Target: histidine kinase from a two-component system (NtrC family sensor kinase), unclassified Candidatus Rokubacteria; the sequence may be one domain of it: MSRIGRQRRILVVEDDEMVRDAVAMMLRTDDHEVVTASTAAEALGLLERGSYDVIVSDLRIPYMDGPTFYREVKQRWPAALPRLIFMTGSAEDPESARFLRETGVPVLAKPFTPESLRQAVQRAFGAP
Starting binder, a nanobody numbered straight along the chain: QVQLVESGGGLVQPGGSLRLSCAASGFTFSWFDMGWFRQDPGKEREFVAALSDSGDRPAYADSVKGRFTISRDNAKNTLYLQMNNPKPEDTAVYYCARIRALGRFITRDDVAYWGQGTQVTVSS

Modelled complex:
């Protein structure tokens, strides 16, 4: 079996160290290369220096909210935008709910299982 | 439901001007990049112009650069295409489009939603 097409490089953006480490562990168990960022600024810097097959980001990160992060990716790395997934807690204020609905960015509701994370990643990687 | 309704098409003389409008509804217009495409019968839709969500980053096909101007009014949920000095080769059905992202090259594959289209005919 060829390893080509199975190796994915995933950027995880999450300010909570325990959640970040858990998500990274789940993805590494599936043999993905995982790069982590604890802030949106760090994530944007990583995107400037390299490319990623999938971006998994918390919707709410201190100093830059998810809609703002989405717009930065859209403007600067439009090829990466279809590969973006948001992790949400309750995701319940009306503006955030409307944003997710209107943009159609895939959402992974916390708490999630390793299987649901795997499925979300595979779906995002295959997106046109 | 996302709706894009074009208007302002019609017959125009070469060297004249025409302004197309696109009324948008069913989504938060100011969050999305928008564009114009056009199509001759039997051909694929081709890119004409695009504009960022804030209106500060226009992009144009080489064939229309300097003659057409894209603009938007986010308060009125309306996208515009000002067509100055049109040529017979600009004759086409013009489509308003909501674009997923403004890349280096914008093609029909970057379009999330299409309008109904409006005919522009440039007389010879």
């Amino acid at each position: 079996m060829s390893r080509i097409g199975r190796q994915r490089r995933i950027l995880v953006v999450e300010d909570d160290e325990m959640v970040r480490d858990a998500v990274a562990m789940m993805l590494r168990t599936d043999d993905h290369e995982v790069v982590t960022a604890s802030t949106a600024a760090e994530a944007l810097g990583l995107l400037e220096r390299g490319s990623y097959d999938v971006i998994v980001s918390d919707l709410r990160i201190p100093y830059m909210d998810g809609p703002t992060f989405y717009r930065e990716v859209k403007q600067r790395w439009p090829a990466a935008l279809p590969r973006l997934i948001f992790m949400t807690g309750s995701a319940e204020d009306p503006e955030s709910a409307r944003f997710l609905r209107e943009t159609g960015v895939p959402v992974l509701a916390k708490p999630f299982t390793p299987e649901s994370l795997r499925q979300a990643v595979q779906r995002a990687f295959g997106a046109p | 439901q996302v709706q894009l309704v074009e208007s302002g098409g019609g017959l125009v003389q070469p060297g004249g001007s025409l302004r197309l409008s696109c009324a948008a509804s069913g989504f938060t217009f100011s969050w999305f990049d928008m564009g114009w495409f056009r199509q001759d019968p039997g051909k694929e839709r081709e890119f004409v112009a695009a504009l960022s969500d804030s209106g500060d980053r226009p992009a144009y096909a080489d064939s229309v650069k300097g003659r057409f101007t894209i603009s938007r009014d986010n308060a009125k949920n309306t996208l515009y295409l000002q067509m100055n000095n049109p040529k017979p080769e600009d004759t086409a059905v013009y489509y308003c489009a909501r674009i997923r992202a403004l890349g280096r090259f914008i093609t029909r594959d970057d379009v999330a939603y299409w309008g109904q289209g409006t005919q522009v005919t440039v007389s010879s």

The structures and outcomes here are all computed; no binding has been measured.

Can the P58T, F105D mutant out-bind the parent, meaning the best design so far? P58 sits in CDR2 and F105 late in CDR3.

Result: Yes, it is predicted to bind better, and both edits carry forward into the new parent. The contacts don't say why. Neither P58 nor F105 steadily touches the target in the parent, and neither T58 nor D105 does so in the mutant. Any benefit must be indirect, and since the edits arrive together, neither can be given the credit.

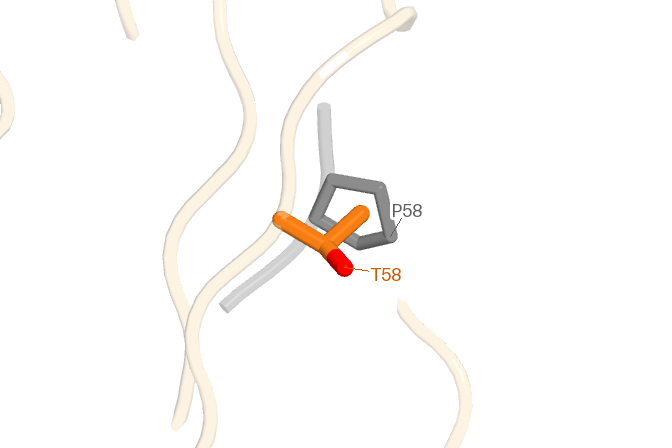
Close-up of P58T, with the old side chain in gray and the new one in orange; no target residue (blue) is close enough to be drawn. Dashes in these pictures mark polar contacts in a single prediction; the discussion ignores those that don't recur across predictions.

Should I prioritize D33Y, R98T when choosing which binders to make? D33 is in CDR1 and the binder's R98 is in CDR3.

Result: No, deprioritize it; predicted binding falls a long way, and the parent stays. In the parent, D33 packs against target K74 and forms a salt bridge with it, while the side chain of binder R98 hydrogen-bonds to the backbone of target E102. The model settles on no reliable pose for the mutant, so its new contacts can't be read. A likely factor is charge: tyrosine has none to offer the lysine. The share owed to R98T stays unknown.

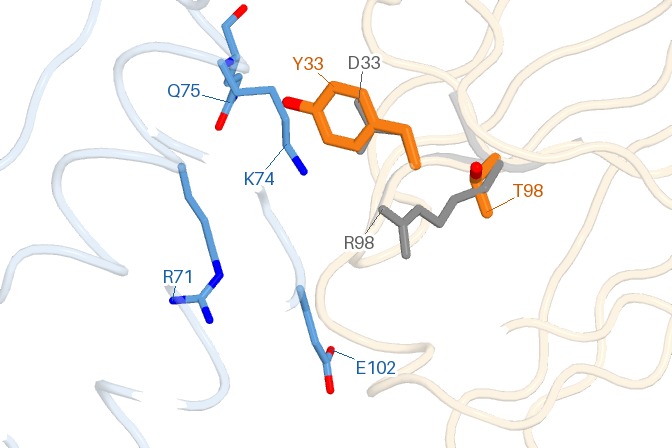
Close-up of D33Y and R98T laid onto the parent's pose, with target residues R71, K74, Q75 and E102.

How is binding affected by F27M, T28L, W31L? All three edits fall in CDR1.

Result: Negatively, and by a large predicted margin; the parent is kept. F27 has only a slight contact with target E102, but its neighbors do more. T28 hydrogen-bonds to target R98 and E102, and its backbone makes a further hydrogen bond to E102. W31 packs across target E95, R98, F99 and E102, and its backbone hydrogen-bonds to K74. No dependable pose emerges for the mutant. Leucine is neither polar like threonine nor aromatic like tryptophan, which probably hurts, but the three edits can't be separated.

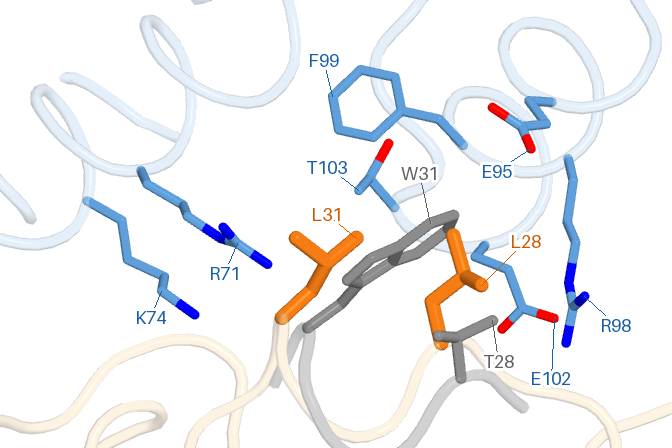
Close-up of T28L and W31L, with target residues R71, K74, E95, R98, F99, E102 and T103.

I'm worried D33E, R100Q might wreck binding. Should I be? The first edit is in CDR1, the second in CDR3.

Result: Yes, binding is predicted to worsen sharply, so the parent stands. D33 holds target K74 through packing and a salt bridge; R100 only grazes target K74 and L81. Again the mutant has no trustworthy pose. Glutamate keeps the negative charge but is longer than aspartate, so charge alone may not be enough at position 33. That is an inference, because R100Q changes at the same time.

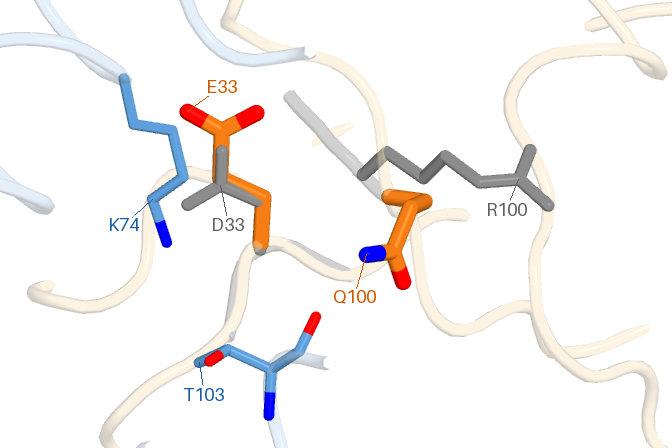
Close-up of D33E and R100Q laid onto the parent's pose, with target residues K74 and T103.

Describe how the T28H, L102F mutant binds the target compared with the parent. T28 is in CDR1 and L102 in CDR3.

Result: It is predicted to bind much more weakly than the parent, which remains in place. The parent's T28 hydrogen-bonds to target R98 and E102, with an extra backbone hydrogen bond to E102. L102 makes only a light contact with target P78. The mutant's pose is too uncertain to show what replaces these. Histidine is polar but much bulkier than threonine, so size may be the trouble at 28; phenylalanine also adds bulk at 102, and the two effects are tangled.

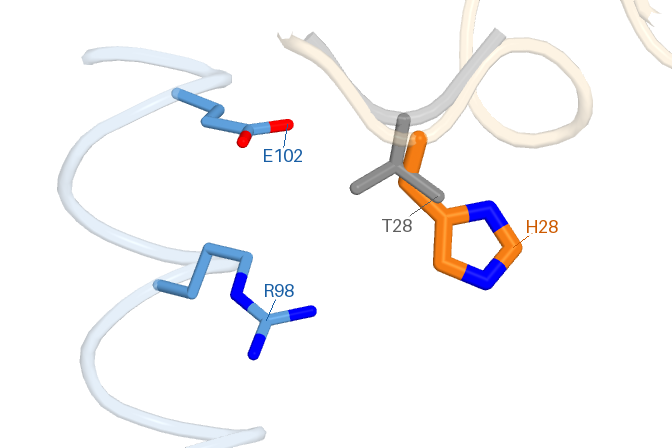
Close-up of T28H, with target residues R98 and E102.

Can the R98G, G103Y mutant out-bind the parent? Both edits are in CDR3.

Result: No, it is predicted to fall far short, and the parent is unchanged. Binder R98 uses its side chain to hydrogen-bond to the backbone of target E102. Glycine has no side chain to do that, which plausibly costs binding. G103 merely brushes target P78, and tyrosine puts a large ring where there was almost nothing. The model gives no firm pose, so it can't show which edit does more harm.

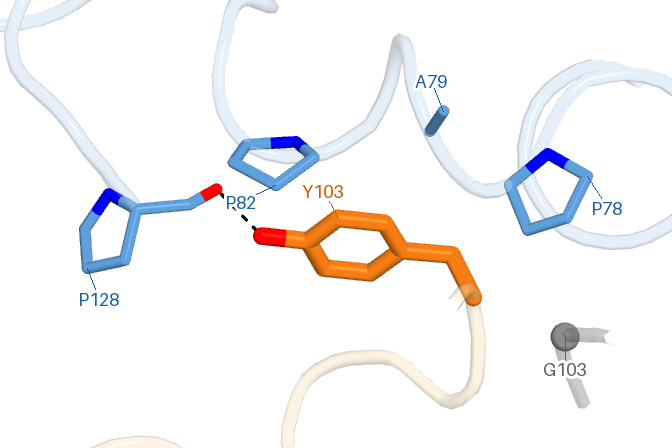
Close-up of G103Y, with target residues P78, A79, P82 and P128.

Should I prioritize A101T, G103L when choosing which binders to make? These edits also sit in CDR3, beside target P78.

Result: No, deprioritize it; predicted binding falls, though less drastically than a collapse, and the parent stays. A101 packs against target P78 in the parent and G103 touches it lightly. In the mutant, neither T101 nor L103 keeps a steady contact with the target. Elsewhere, D33 loses its packing on target K74. Both new side chains are larger than the old ones, so crowding may push this loop off P78.

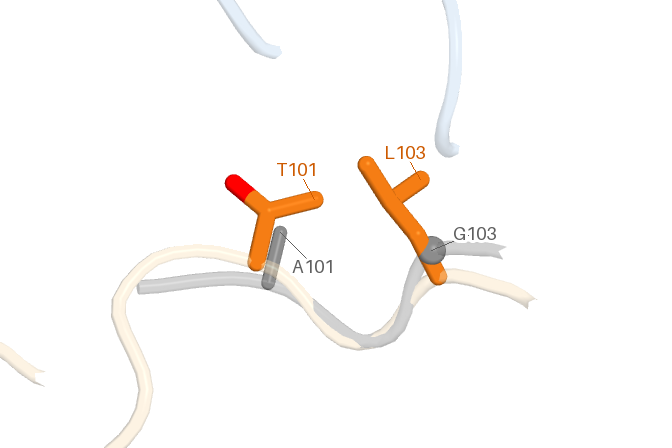
Close-up of A101T and G103L, with the old binder laid onto the new pose; no target residue is close enough to be drawn.

How is binding affected by F27Y, L102I, R104L? The first edit is in CDR1, the other two in CDR3.

Result: Positively; the mutant is predicted to bind better, and all three edits carry forward into the new parent. The contacts hardly move. Y27 touches target E102 as lightly as F27 did, I102 touches target P78 as lightly as L102 did, and position 104 has no steady contact before or after. The listed contacts therefore leave the gain unexplained, and no single edit can claim it.

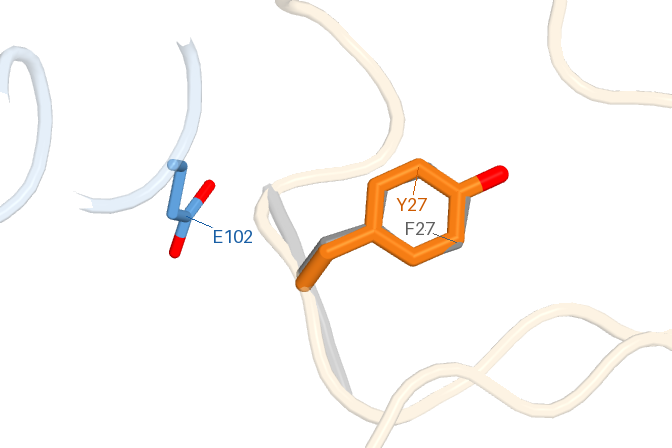
Close-up of F27Y, with target residue E102.

I'm worried W31F, G103E might wreck binding. Should I be? W31 is in CDR1 and G103 in CDR3.

Result: Yes, binding is predicted to worsen, plainly but not drastically, and the parent is kept. F31 still packs on target R98, F99 and E102, but it loses the packing on E95 and the backbone hydrogen bond to K74. E103 gains packing on target P78, while binder R98 loses its hydrogen bond to the backbone of E102. Phenylalanine is aromatic but smaller than tryptophan, which fits the reduced coverage. The new contact at P78 doesn't make up the difference.

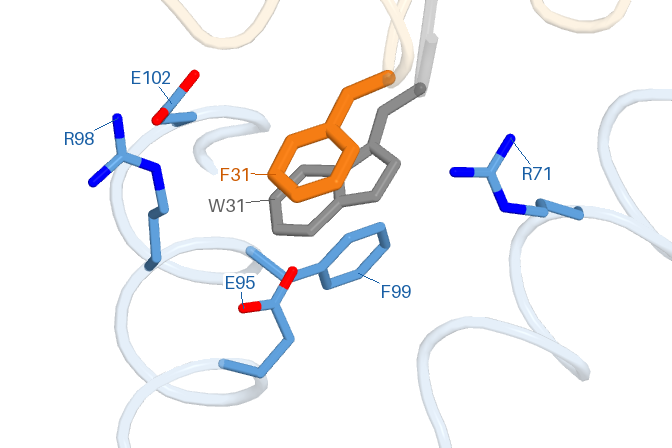
Close-up of W31F, with target residues R71, E95, R98, F99 and E102.

Describe how the D53I, S54Q mutant binds the target compared with the parent. Both edits are in CDR2.

Result: It is predicted to bind far more weakly than the parent, which stays. D53 makes salt bridges with target R71 and K74, and S54 lightly touches R71. The mutant has no pose firm enough to read. Isoleucine carries no charge, so it can't pair with either basic residue, and that is the likeliest source of harm. S54Q may contribute too.

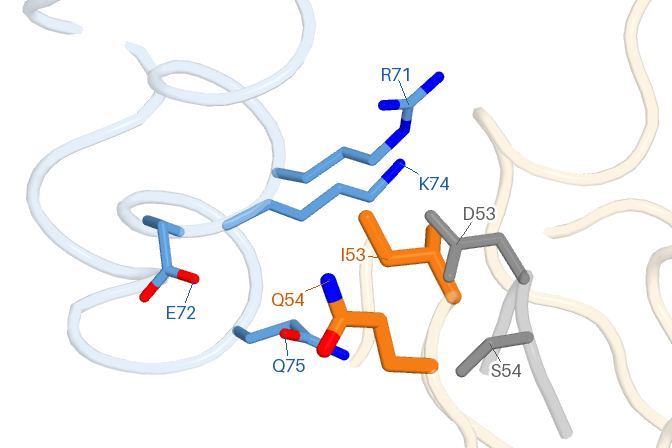
Close-up of D53I and S54Q, with target residues R71, E72, K74 and Q75.

Can the A101V, I102L mutant out-bind the parent? These are neighbors in CDR3, and the second edit restores the starting residue.

Result: No, it is predicted to fall far short, and the parent holds. Yet V101 still packs on target P78, and L102 still touches it lightly, just as A101 and I102 did. The one listed loss is elsewhere: D33 no longer packs on target K74. That seems too little to account for so large a drop, so the contacts don't fully explain this one.

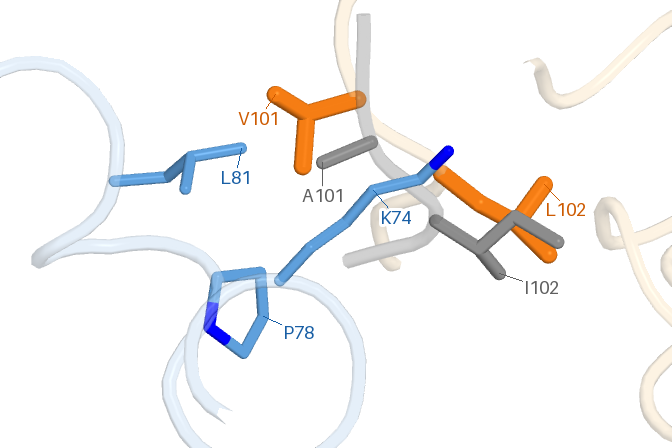
Close-up of A101V and I102L, with target residues K74, P78 and L81.

Should I prioritize S54Y, R57K when choosing which binders to make? Both edits are in CDR2.

Result: Yes, prioritize it; predicted binding rises, and both edits carry forward into the new parent. S54 barely reaches target R71, whereas Y54 packs on it. R57 packs on target Q75, while K57 instead uses its side chain to hydrogen-bond to the Q75 backbone. Tyrosine's larger aromatic side chain probably gives R71 more surface to rest against. Since the edits come as a pair, their separate shares are unknown.

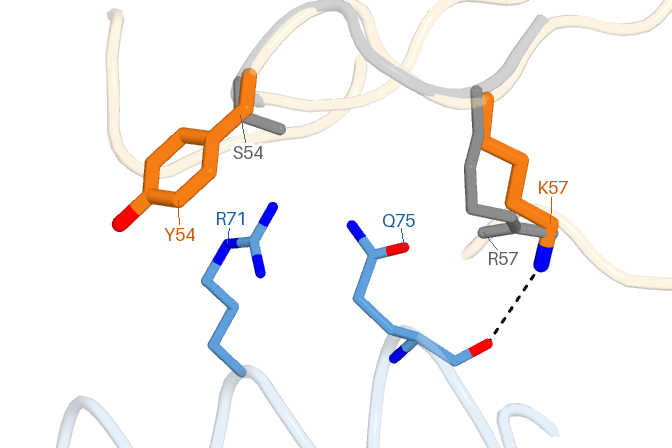
Close-up of S54Y and R57K, with target residues R71 and Q75.

How is binding affected by D53S, I102M? D53 is in CDR2 and I102 in CDR3.

Result: Negatively, with a large predicted loss; the parent stays. D53 now packs on target R71 and forms salt bridges with both R71 and K74, while I102 only skims P78. The model offers no reliable pose for the mutant. Serine is polar but uncharged, so the salt bridges can't form, which probably matters more than a change at a light contact. The pairing leaves that unproven.

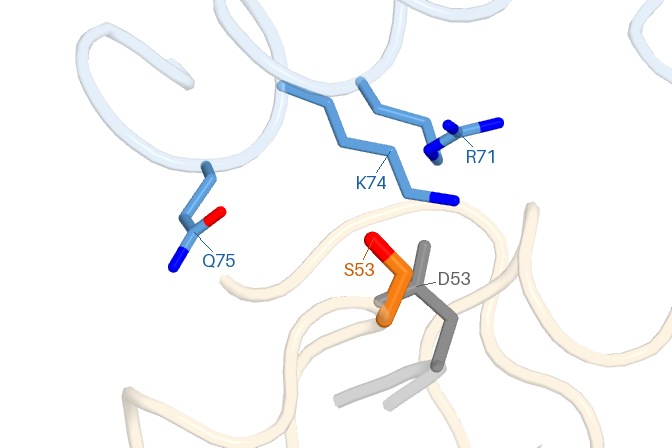
Close-up of D53S, with target residues R71, K74 and Q75.

I'm worried S52V, Y54S might wreck binding. Should I be? Both edits are in CDR2, and the second restores the starting serine.

Result: Yes, binding is predicted to worsen greatly, and the parent remains. S52 lightly touches target Q75 and Y54 packs on target R71; neither V52 nor S54 keeps a steady contact. D53, though unedited, also loses its salt bridge with R71. Serine is too small to replace tyrosine's packing surface, which may loosen the hold on R71, but S52V could share the blame.

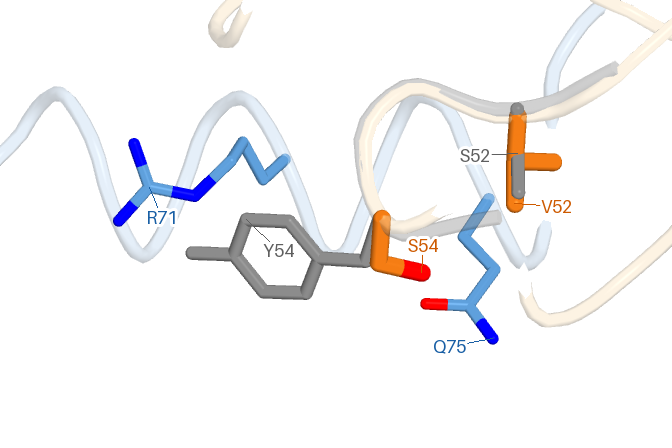
Close-up of S52V and Y54S, with target residues R71 and Q75.

Describe how the S52Y, Y54R, I102V mutant binds the target compared with the parent. Two edits are in CDR2 and one in CDR3.

Result: It is predicted to bind far more weakly than the parent, which is kept. In the parent, S52 lightly touches target Q75, Y54 packs on target R71, and I102 grazes P78. No convincing pose appears for the mutant. Y54R brings a positive charge towards the positively charged R71, and like charges repel, so this is a plausible cause. The other two edits can't be cleared.

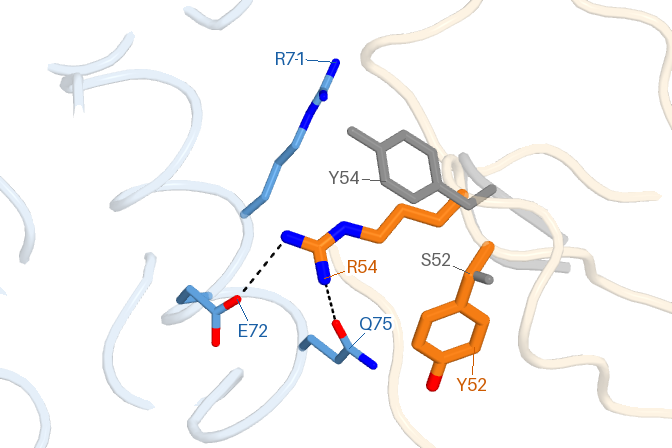
Close-up of S52Y and Y54R, with target residues R71, E72 and Q75.

Can the W31F, D33N, K57R mutant out-bind the parent? The first two edits are in CDR1 and the third, in CDR2, restores the starting arginine.

Result: No, it is predicted to fall far short, and the parent stays. W31 packs on target E95, R98, F99 and E102 and makes a backbone hydrogen bond to K74. D33 packs on K74 and forms a salt bridge with it, and the K57 side chain hydrogen-bonds to the Q75 backbone. The mutant's pose is too unsure to compare. Asparagine is close to aspartate in size but has no charge, so losing the salt bridge is a likely part of the cost.

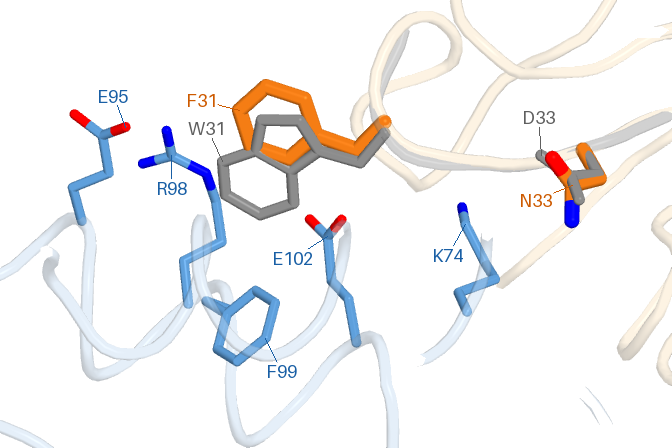
Close-up of W31F and D33N laid onto the parent's pose, with target residues K74, E95, R98, F99 and E102.

The overall best is the S54Y, R57K mutant, which also carries P58T, F105D, F27Y, L102I and R104L. It is predicted to bind far better than the starting design, and its modelled interface is held with moderate confidence.

Final binder: QVQLVESGGGLVQPGGSLRLSCAASGYTFSWFDMGWFRQDPGKEREFVAALSDYGDKTAYADSVKGRFTISRDNAKNTLYLQMNNPKPEDTAVYYCARIRAIGLDITRDDVAYWGQGTQVTVSS

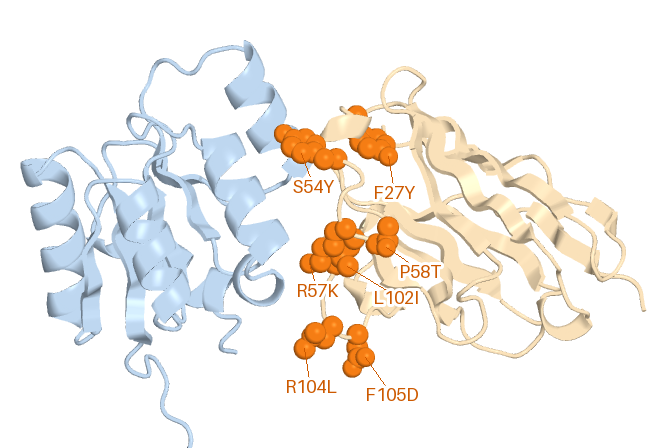
The whole final complex, with the target in pale blue, the binder in pale orange and the side chains that differ from the start as orange spheres.

So what does this target want from a binder? Every mutant here combines edits, so these lessons are what the predictions favor, not isolated effects.

Target R71 and K74 are basic and favor acids opposite them. Keep aspartate at 33 and 53: tyrosine, glutamate and asparagine at 33, and isoleucine and serine at 53, all come with large predicted losses. D56 also forms a salt bridge with R71 in the final model, but it is never edited.

Around target E95, R98, F99 and E102, position 31 favors a broad aromatic, with tryptophan ahead of phenylalanine and leucine. Position 28 favors threonine, small and able to hydrogen-bond; leucine and histidine both accompany steep drops. Binder R98 needs a long side chain that can hydrogen-bond to the E102 backbone, which threonine and glycine don't supply.

In CDR2, tyrosine at 54 suits R71, and lysine at 57 goes with it in the best design. Avoid a positive charge at 54, and be wary of changing S52, since both replacements appear in much weaker mutants.

Near target P78, keep CDR3 small: alanine at 101 and glycine at 103. Every larger replacement tried there sits in a mutant predicted to be weaker. Isoleucine at 102 belongs to the best design, though its own contribution is unclear. The gains that came with edits at 27, 58, 104 and 105 are real in the predictions but unexplained by contacts, so treat them as observations rather than rules.